# Shaping an antibody interface around a Methanocella protein

The antibody covered a patch of helices and loops where exposed histidines and a methionine lay alongside an acidic stretch of helix. This surface belonged to a dinitrogenase iron-molybdenum cofactor biosynthesis domain-containing protein from Methanocella. All structures and binding effects described here were computed, and none was tested experimentally.

Target sequence: MKIGVPIVAPNGMASEVNDHFGMSEYFAILDVEGDSVKGLEVIRDSPSLKEHKTPAQLLAEHGVEVVLAGGIGPHMIEELLDRGIKIFRGAAGTVEQAFEDYKAGMLSRAKSI

Starting antibody Fv: VH: DVQLQESGPGLVKPSQSLSLTCSVTGYSITSGYYWSWIRQFPGNKLEWMGYISYYGRILFNPSLKSRFSITRDTSKNQFFLKLNSVTTEDTATYYCTRFDIDYDYFDFWGQGTSVTVSS VL: DIQLTQTTSSLSASLGDRVTISCRASQDIDKYLNWYQQKPDGTVKLLIYYGKNLQSGVPSRFTASGSGRDYSLAISNLEQEDIATYFCQQSSSLPLTFGGGTKLEIK

Computed backbone of the complex, before any changes:
Amino acid sequence: MKIGVPIVAPNGMASEVNDHFGMSEYFAILDVEGDSVKGLEVIRDSPSLKEHKTPAQLLAEHGVEVVLAGGIGPHMIEELLDRGIKIFRGAAGTVEQAFEDYKAGMLSRAKSI
Amino acid sequence: DVQLQESGPGLVKPSQSLSLTCSVTGYSITSGYYWSWIRQFPGNKLEWMGYISYYGRILFNPSLKSRFSITRDTSKNQFFLKLNSVTTEDTATYYCTRFDIDYDYFDFWGQGTSVTVSS
Amino acid sequence: DIQLTQTTSSLSASLGDRVTISCRASQDIDKYLNWYQQKPDGTVKLLIYYGKNLQSGVPSRFTASGSGRDYSLAISNLEQEDIATYFCQQSSSLPLTFGGGTKLEIK
């Protein structure tokens, strides 16, 4: 299973969660088996790119199934849901902390309006 | 440079339908962004009416219910507003806008077109 | 729906002054708040996004702050071109909503 997390800057599992999903330049993609992270990839998204490609498009292209987000706008939520990506809100601190909070059921699942 | 321009009738009779066109230049409406209608009532109140996404998904302000529809002609790079069963309360300046879902803002606005609903 | 309240509907100030325009949301919007300028001719321009970020091409005399429910826009060294109506707008939840506007006049 692949989990996407918006991050401020690359720093492995210690990367800080970016509190604005759509403005995030970087995303960590966790390759998760059971309760363990087996790998971490960082992808870059720049809103200044000439071709407009949303974070939802990028994450879907990388096979992401779940997103852990701090703050996220309603229309970005809908774009992710349209692509079959589940969204959990309330992620904070590091990627490691966000993953632990996800496993513990501490994050809120986002739903379609 | 991206430009949006509204066009359509300035006067519509009550109970008829209002139809407006937004013509977009400098960016293809199928390449990205959400394409939106906003109206401004007398007294300055702004209301977001709805949008159509670059891939054709539509969402409306619930306040407009079944009266509002939005369509597009991708070959002409245009999108359209239709508002049915208008009343004098629909008198407003209508803007077409581009909404950036990454940044969550309206970055380009048309000049606005005044529509009066009157007998 | 999230209501945005701009309690001041009209301001009058002098060239070179500093003014502050307030916007209060009916619930926490987590900095998903933008500011727009509407000139007297009806032209609308984005000034500030996500609570405090200055849009490209906007003069640095425009600043903004806020969090939770309370947000403000400040304009320093007022110029004649700042005659406009200023609107806040939230993108935290649908439907997207606007404040009632604050009209700025230069006396």

Antibody residues are labeled HC (heavy chain) or LC (light chain), and unlabeled residues belong to the target. Numbering is sequential along each chain and follows no antibody scheme.

In the starting model, CDR-H2 faced Glu78, Glu79 and Asp82, CDR-H3 reached Met23 and His75, and light-chain tyrosines lay against His20 and Met23. Each round mutated the best design so far, called the incumbent, and was compared with it.

## The CDR-H3, CDR-H1 and CDR-L3 loops

Round 1 tested HC Phe99→Val, and the predicted binding affinity declined. The phenylalanine in CDR-H3 had rested against His75, whereas the variant could not be placed reliably on the target. Valine was probably too short to replace that ring contact, and the starting design remained the incumbent.

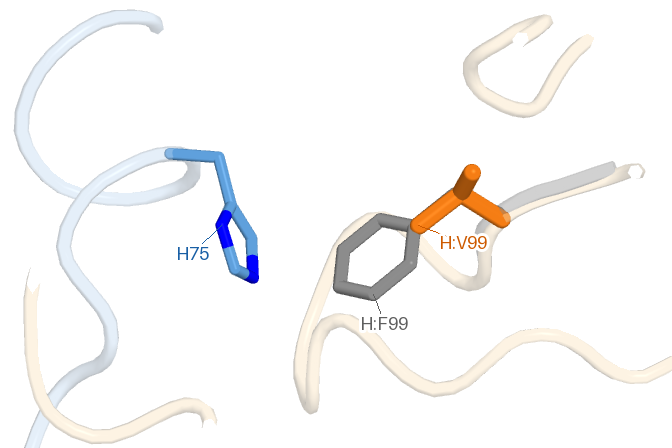
HC Phe99→Val beside target His75, with the variant laid onto the earlier pose, the old side chain in gray, the new in orange and the target in blue. Each close-up shows one of several predicted models, with close polar atoms joined by dashes; only those that persist from model to model count as bonds in the text.

In round 2, HC Tyr27→Phe was computed against the incumbent and came out positive for binding. The CDR-H1 tyrosine had only grazed His52, but the phenylalanine packed against it, perhaps settling closer without the hydroxyl. Although HC Tyr34 and HC Tyr55 stopped packing against Glu79, this variant became the incumbent.

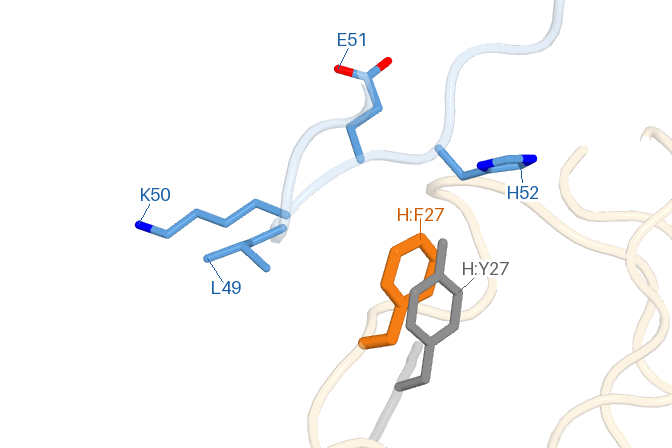
HC Tyr27→Phe with target Leu49, Lys50, Glu51 and His52.

Under LC Ser92→Glu in round 3, the predicted affinity moved downward. The serine in CDR-L3 had made only glancing contact with Pro74, and the variant yielded no dependable pose. The contacts therefore left the decline unexplained, and the serine stayed.

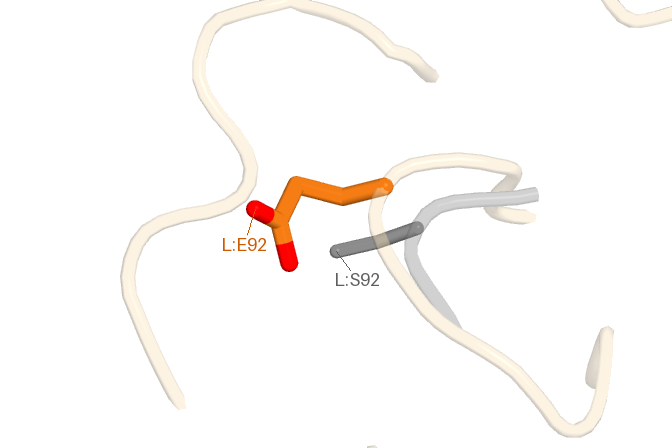
LC Ser92→Glu, with no target residue near enough to be drawn.

## CDR-H2 and the helix it faced

Round 4 combined HC Phe27→Tyr, HC Arg57→Lys and LC Pro95→Thr, which together made the binder far more potent than the incumbent in the predictions. The first mutation undid round 2, leaving only a faint touch on His52. HC Lys57 preserved the arginine's salt bridges to Glu78 and Asp82 and packed against Asp82, a natural fit for a flexible cation facing carboxylates. Neither residue at LC position 95 contacted the target consistently.

Elsewhere, HC Tyr55 gained packing against Glu79 and Asp82, and the LC Leu94 backbone formed a hydrogen bond to His75, while HC Ser31 lost its backbone bond to His52. Removing the proline may have let CDR-L3 adjust, but the lysine and threonine were never tested separately. All three mutations were carried forward.

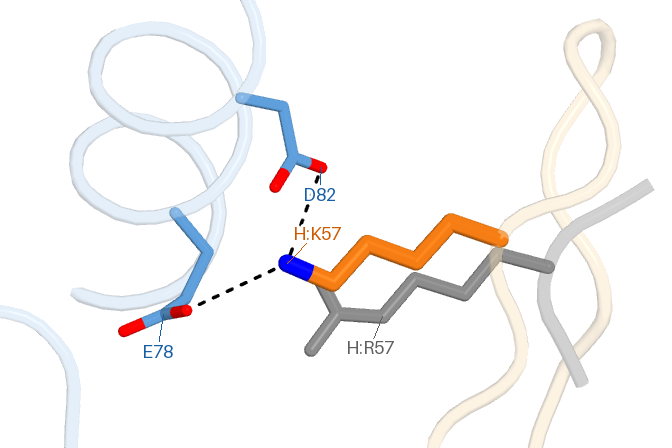
HC Arg57→Lys with target Glu78 and Asp82.

For the HC Tyr51→His variant of round 5, the predicted affinity fell. The tyrosine had both hydrogen-bonded to His75 and packed against it, and the smaller histidine kept only the bond. HC Tyr34 picked up packing against His75, but the LC Leu94 backbone bond disappeared. A polar contact alone seemed insufficient here, and the tyrosine was retained.

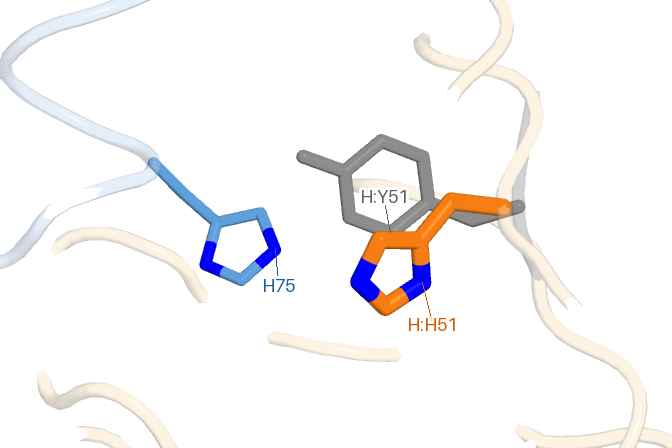
HC Tyr51→His with target His75.

## The light-chain side of the interface

Round 6 set LC Tyr32→Leu, LC Tyr49→Met and LC Leu96→Phe against the incumbent, and the computed result was strongly negative for binding. LC Tyr32 had lain against His20 and Gly73 and hydrogen-bonded to the Ile72 backbone, while the framework residue LC Tyr49 had packed against Met23. Neither replacement held a lasting contact. LC Phe96 met His75 as the leucine had, and HC Tyr54 lost its hydrogen bond to Gln57. The missing tyrosines were plausible causes, though their shares could not be separated, and the set was discarded.

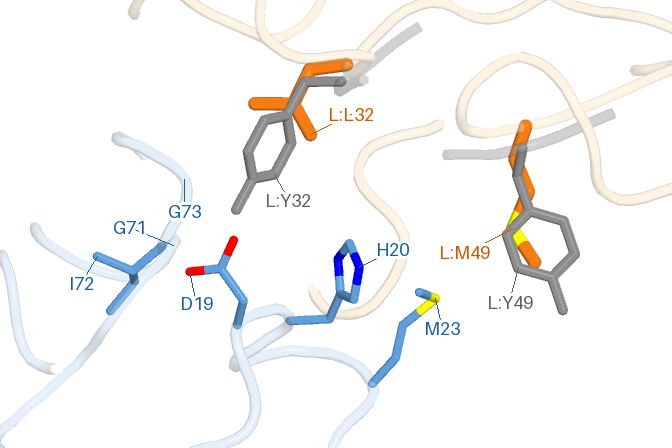
LC Tyr32→Leu and LC Tyr49→Met with target Asp19, His20, Met23, Gly71, Ile72 and Gly73.

Under LC Asn53→Asp, LC Ser92→Gln and LC Ser93→Gln in round 7, the predicted affinity dropped sharply. All three original residues were peripheral: LC Asn53 brushed Met23, both serines brushed Pro74, and LC Ser93 also brushed His75. The variant had no trustworthy pose, and these slight contacts did not account for so large a loss. The incumbent stood.

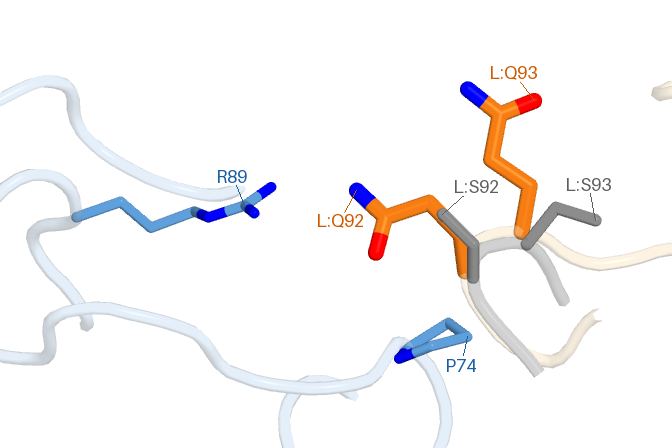
LC Ser93→Gln and LC Ser92→Gln with target Pro74 and Arg89.

Round 8 made LC Tyr32→Asp alone, which was predicted to leave the binder much less potent. The aspartate kept neither the packing against His20 and Gly73 nor the bond to the Ile72 backbone. Since leucine had also lost these contacts, the position appeared to need the reach of a broad ring tipped with a hydrogen-bond donor. The tyrosine stayed.

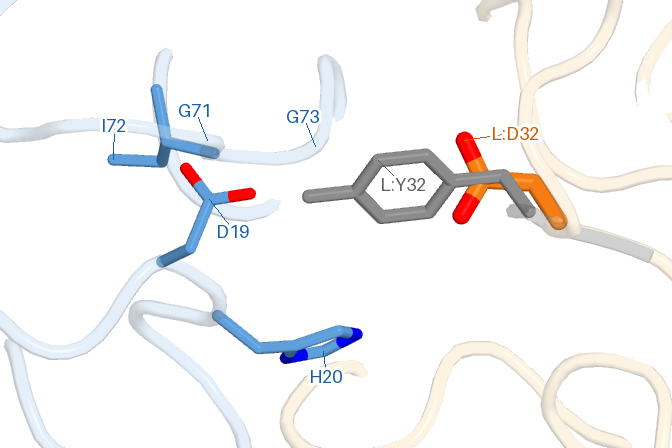
LC Tyr32→Asp with target Asp19, His20, Gly71, Ile72 and Gly73.

For the round 9 variant, carrying HC Phe99→Tyr, LC Asp30→Asn and LC Ser92→Arg, the predicted affinity declined steeply. HC Tyr99 still packed against His75, and LC Asn30 bonded to Asp19 where the aspartate had made no regular contact. However, LC Arg92 brought a positive charge close to Arg89, LC Tyr32 lost its packing against Gly73, and the LC Leu94 backbone bond vanished. Repulsion may have contributed, though it could not explain the earlier results with glutamate or glutamine at LC position 92. None of these mutations was kept.

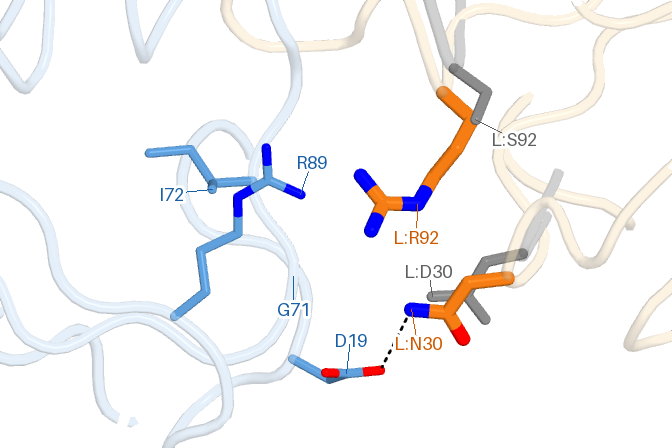
LC Ser92→Arg and LC Asp30→Asn with target Asp19, Gly71, Ile72 and Arg89.

## CDR-H2, CDR-H3 and their light-chain partners

In round 10, HC Tyr51→Phe, HC Tyr55→Asp and LC Leu96→Arg were computed to be very unfavorable for binding. No convincing pose emerged, so the explanation rested on the old contacts. Phenylalanine lacked the hydroxyl with which HC Tyr51 could bond to His75, and arginine put a charge where LC Leu96 had packed against that histidine. HC Tyr55 had lain against Glu79 and Asp82 and bonded to the latter, so an aspartate there risked repulsion. Any of these could have mattered, and the incumbent remained.

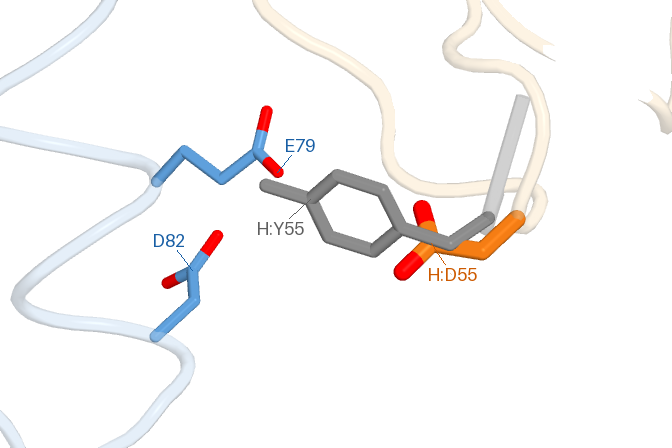
HC Tyr55→Asp with target Glu79 and Asp82, the variant laid onto the earlier pose.

Under HC Tyr55→Ile, HC Asp102→Ile and LC Ser92→Ile in round 11, the modeled affinity moved far downward. HC Ile102 gave up the aspartate's hydrogen bond to His52, removed a negative charge near Asp45, and packed against His52, Thr54 and Pro55. LC Ile92 merely skimmed Pro74, as the serine had. Meanwhile HC Ile55 lost hold of Glu79 and Asp82, and the bonds from HC Tyr54 to Gln57 and from LC Leu94 to His75 disappeared. The new packing apparently could not offset these losses, and the set was dropped.

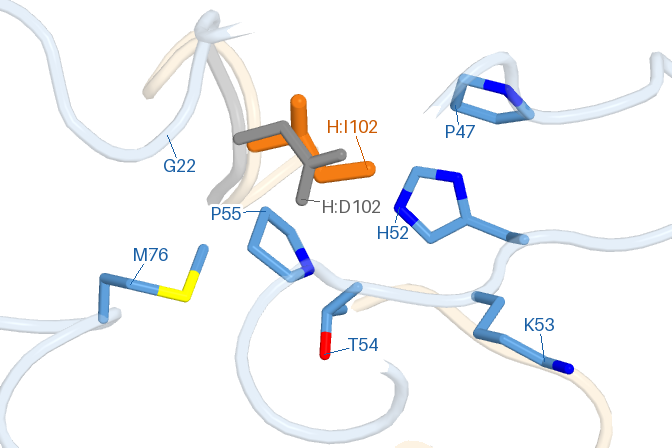
HC Asp102→Ile with target Gly22, Pro47, His52, Lys53, Thr54, Pro55 and Met76.

Round 12 introduced HC Tyr55→Arg, HC Tyr103→Leu and HC Asp104→Thr, rendering the binder far less potent by prediction. The antibody adopted a different pose. Arginine might have seemed suited to Glu79 and Asp82, yet HC Arg55 lay against Lys50 and Glu51 and bonded to the Lys50 backbone. HC Leu103 lost the tyrosine's packing against Met23 and only grazed Asp19, His20 and Gly71, while HC position 104 stayed marginal. The shift could not be assigned to one mutation, and none was adopted.

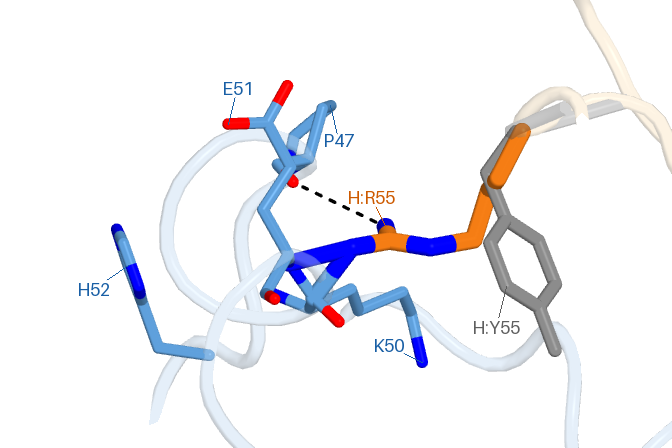
HC Tyr55→Arg with target Pro47, Lys50, Glu51 and His52, the old binder laid onto the new pose.

For HC Phe99→Met, LC Tyr50→Lys and LC Leu94→Arg in round 13, the predicted affinity was much lower. The variant could not be positioned with confidence. HC Phe99 had packed against His75, LC Tyr50 against His20 and Met23, and LC Leu94 against Pro74, His75, Glu78 and Ile113. Exchanging these shapes for flexible chains, two of them charged, probably disrupted the fit. The incumbent was unchanged.

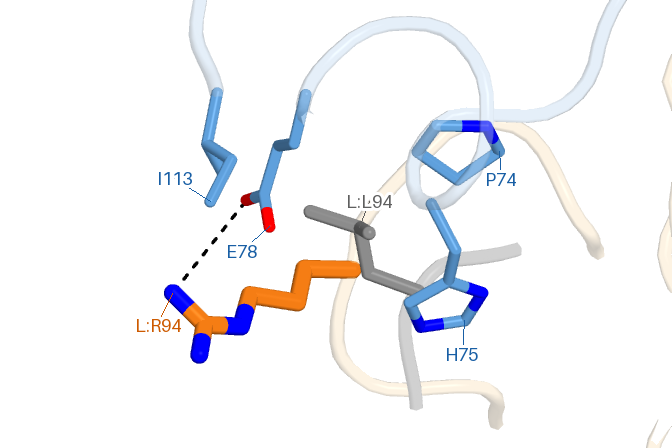
LC Leu94→Arg with target Pro74, His75, Glu78 and Ile113.

## Around Met23 and His52

Round 14 compared LC Tyr49→Leu with the incumbent, and the computed outcome was heavily negative for binding. Leucine still packed against Met23, so the contacts did not explain the drop. An aromatic ring may have suited the methionine sulfur better or supported neighboring loops, either of which would also fit round 6. The tyrosine was kept.

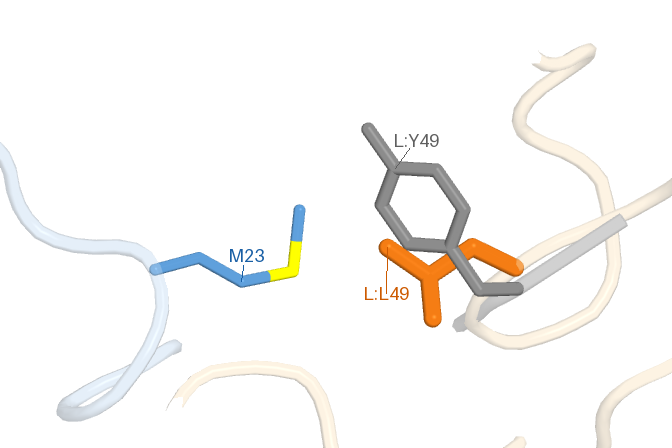
LC Tyr49→Leu with target Met23.

Under HC Tyr103→Trp in round 15, the predicted affinity decreased. Tryptophan maintained the packing against Met23, and LC Tyr32 gained a bond to the Gly73 backbone, but LC Tyr49 no longer packed against the methionine. The larger ring may have disturbed a site shared by both chains, and it was not carried forward.

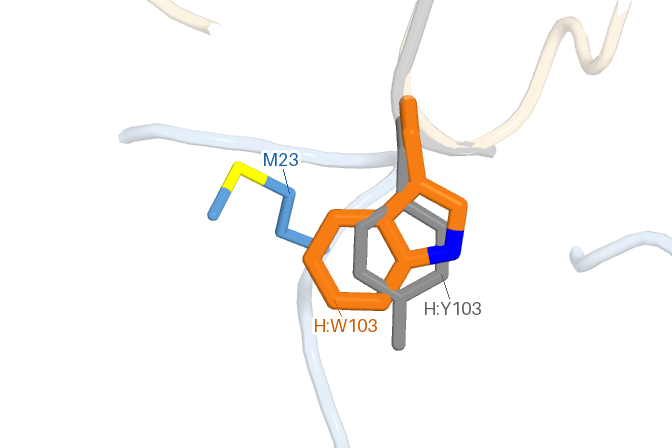
HC Tyr103→Trp with target Met23.

LC Tyr50→Pro, in round 16, was expected from the model to make the binder less potent. The CDR-L2 tyrosine had packed against His20 and Met23, which proline scarcely reached, and LC Tyr49 again lost its packing against Met23. These neighboring rings seemed to work together, and the incumbent held.

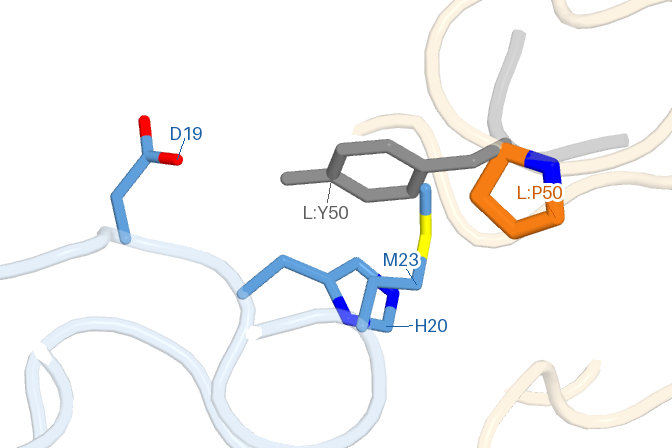
LC Tyr50→Pro with target Asp19, His20 and Met23.

For the HC Ser31→Ala variant of round 17, the predicted affinity held roughly steady. The serine had lightly touched Glu51 and His52, while the alanine formed a backbone-to-backbone hydrogen bond with His52. That bond required no hydroxyl and brought no clear computed gain, so the serine stayed.

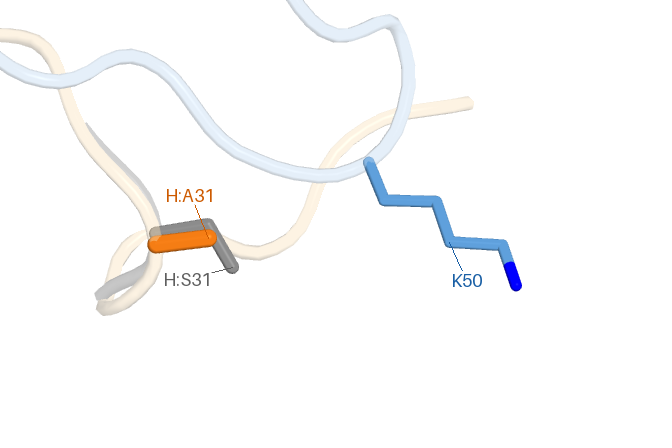
HC Ser31→Ala with target Lys50.

## The whole interface

The best design came from round 4 and differed from the start only by HC Arg57→Lys and LC Pro95→Thr. Its interface was modeled with confidence, and its predicted binding was far better than that of the starting antibody.

Final antibody Fv: VH: DVQLQESGPGLVKPSQSLSLTCSVTGYSITSGYYWSWIRQFPGNKLEWMGYISYYGKILFNPSLKSRFSITRDTSKNQFFLKLNSVTTEDTATYYCTRFDIDYDYFDFWGQGTSVTVSS VL: DIQLTQTTSSLSASLGDRVTISCRASQDIDKYLNWYQQKPDGTVKLLIYYGKNLQSGVPSRFTASGSGRDYSLAISNLEQEDIATYFCQQSSSLTLTFGGGTKLEIK

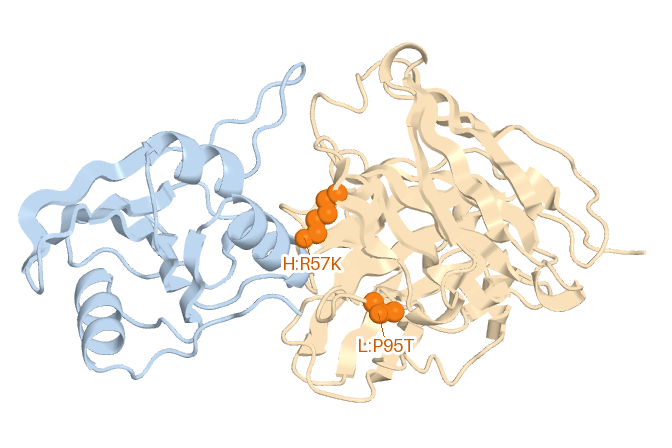
The final complex, with the target in pale blue, the binder in pale orange and side chains that differ from the start as orange spheres.

The predictions favored surrounding His75 with rings and nonpolar side chains: HC Tyr51, HC Phe99, HC Ile101, LC Leu94 and LC Leu96. Around His20 and Met23 they favored tyrosines at LC positions 32, 49 and 50 and HC position 103, each supported by a single substitution that was predicted to bind worse. Along the acidic helix, the preferred design paired a cation, HC Lys57, with Glu78 and Asp82, while HC Tyr34, HC Tyr54 and HC Tyr55 supplied hydrogen bonds. Evidence for HC positions 55 and 57 and LC positions 94 to 96 came only from combined mutations, and HC Tyr34, HC Tyr54 and HC Ile101 were never varied.

The predictions argued against shrinking the contacting aromatics, enlarging HC Tyr103, or bringing a positive charge near Arg89. Every variant with a larger residue at LC position 92 also fared worse, though only glutamate was tested alone. Overall, they favored intact aromatic packing around the histidines and methionine, with a flexible positive side chain facing the acidic helix.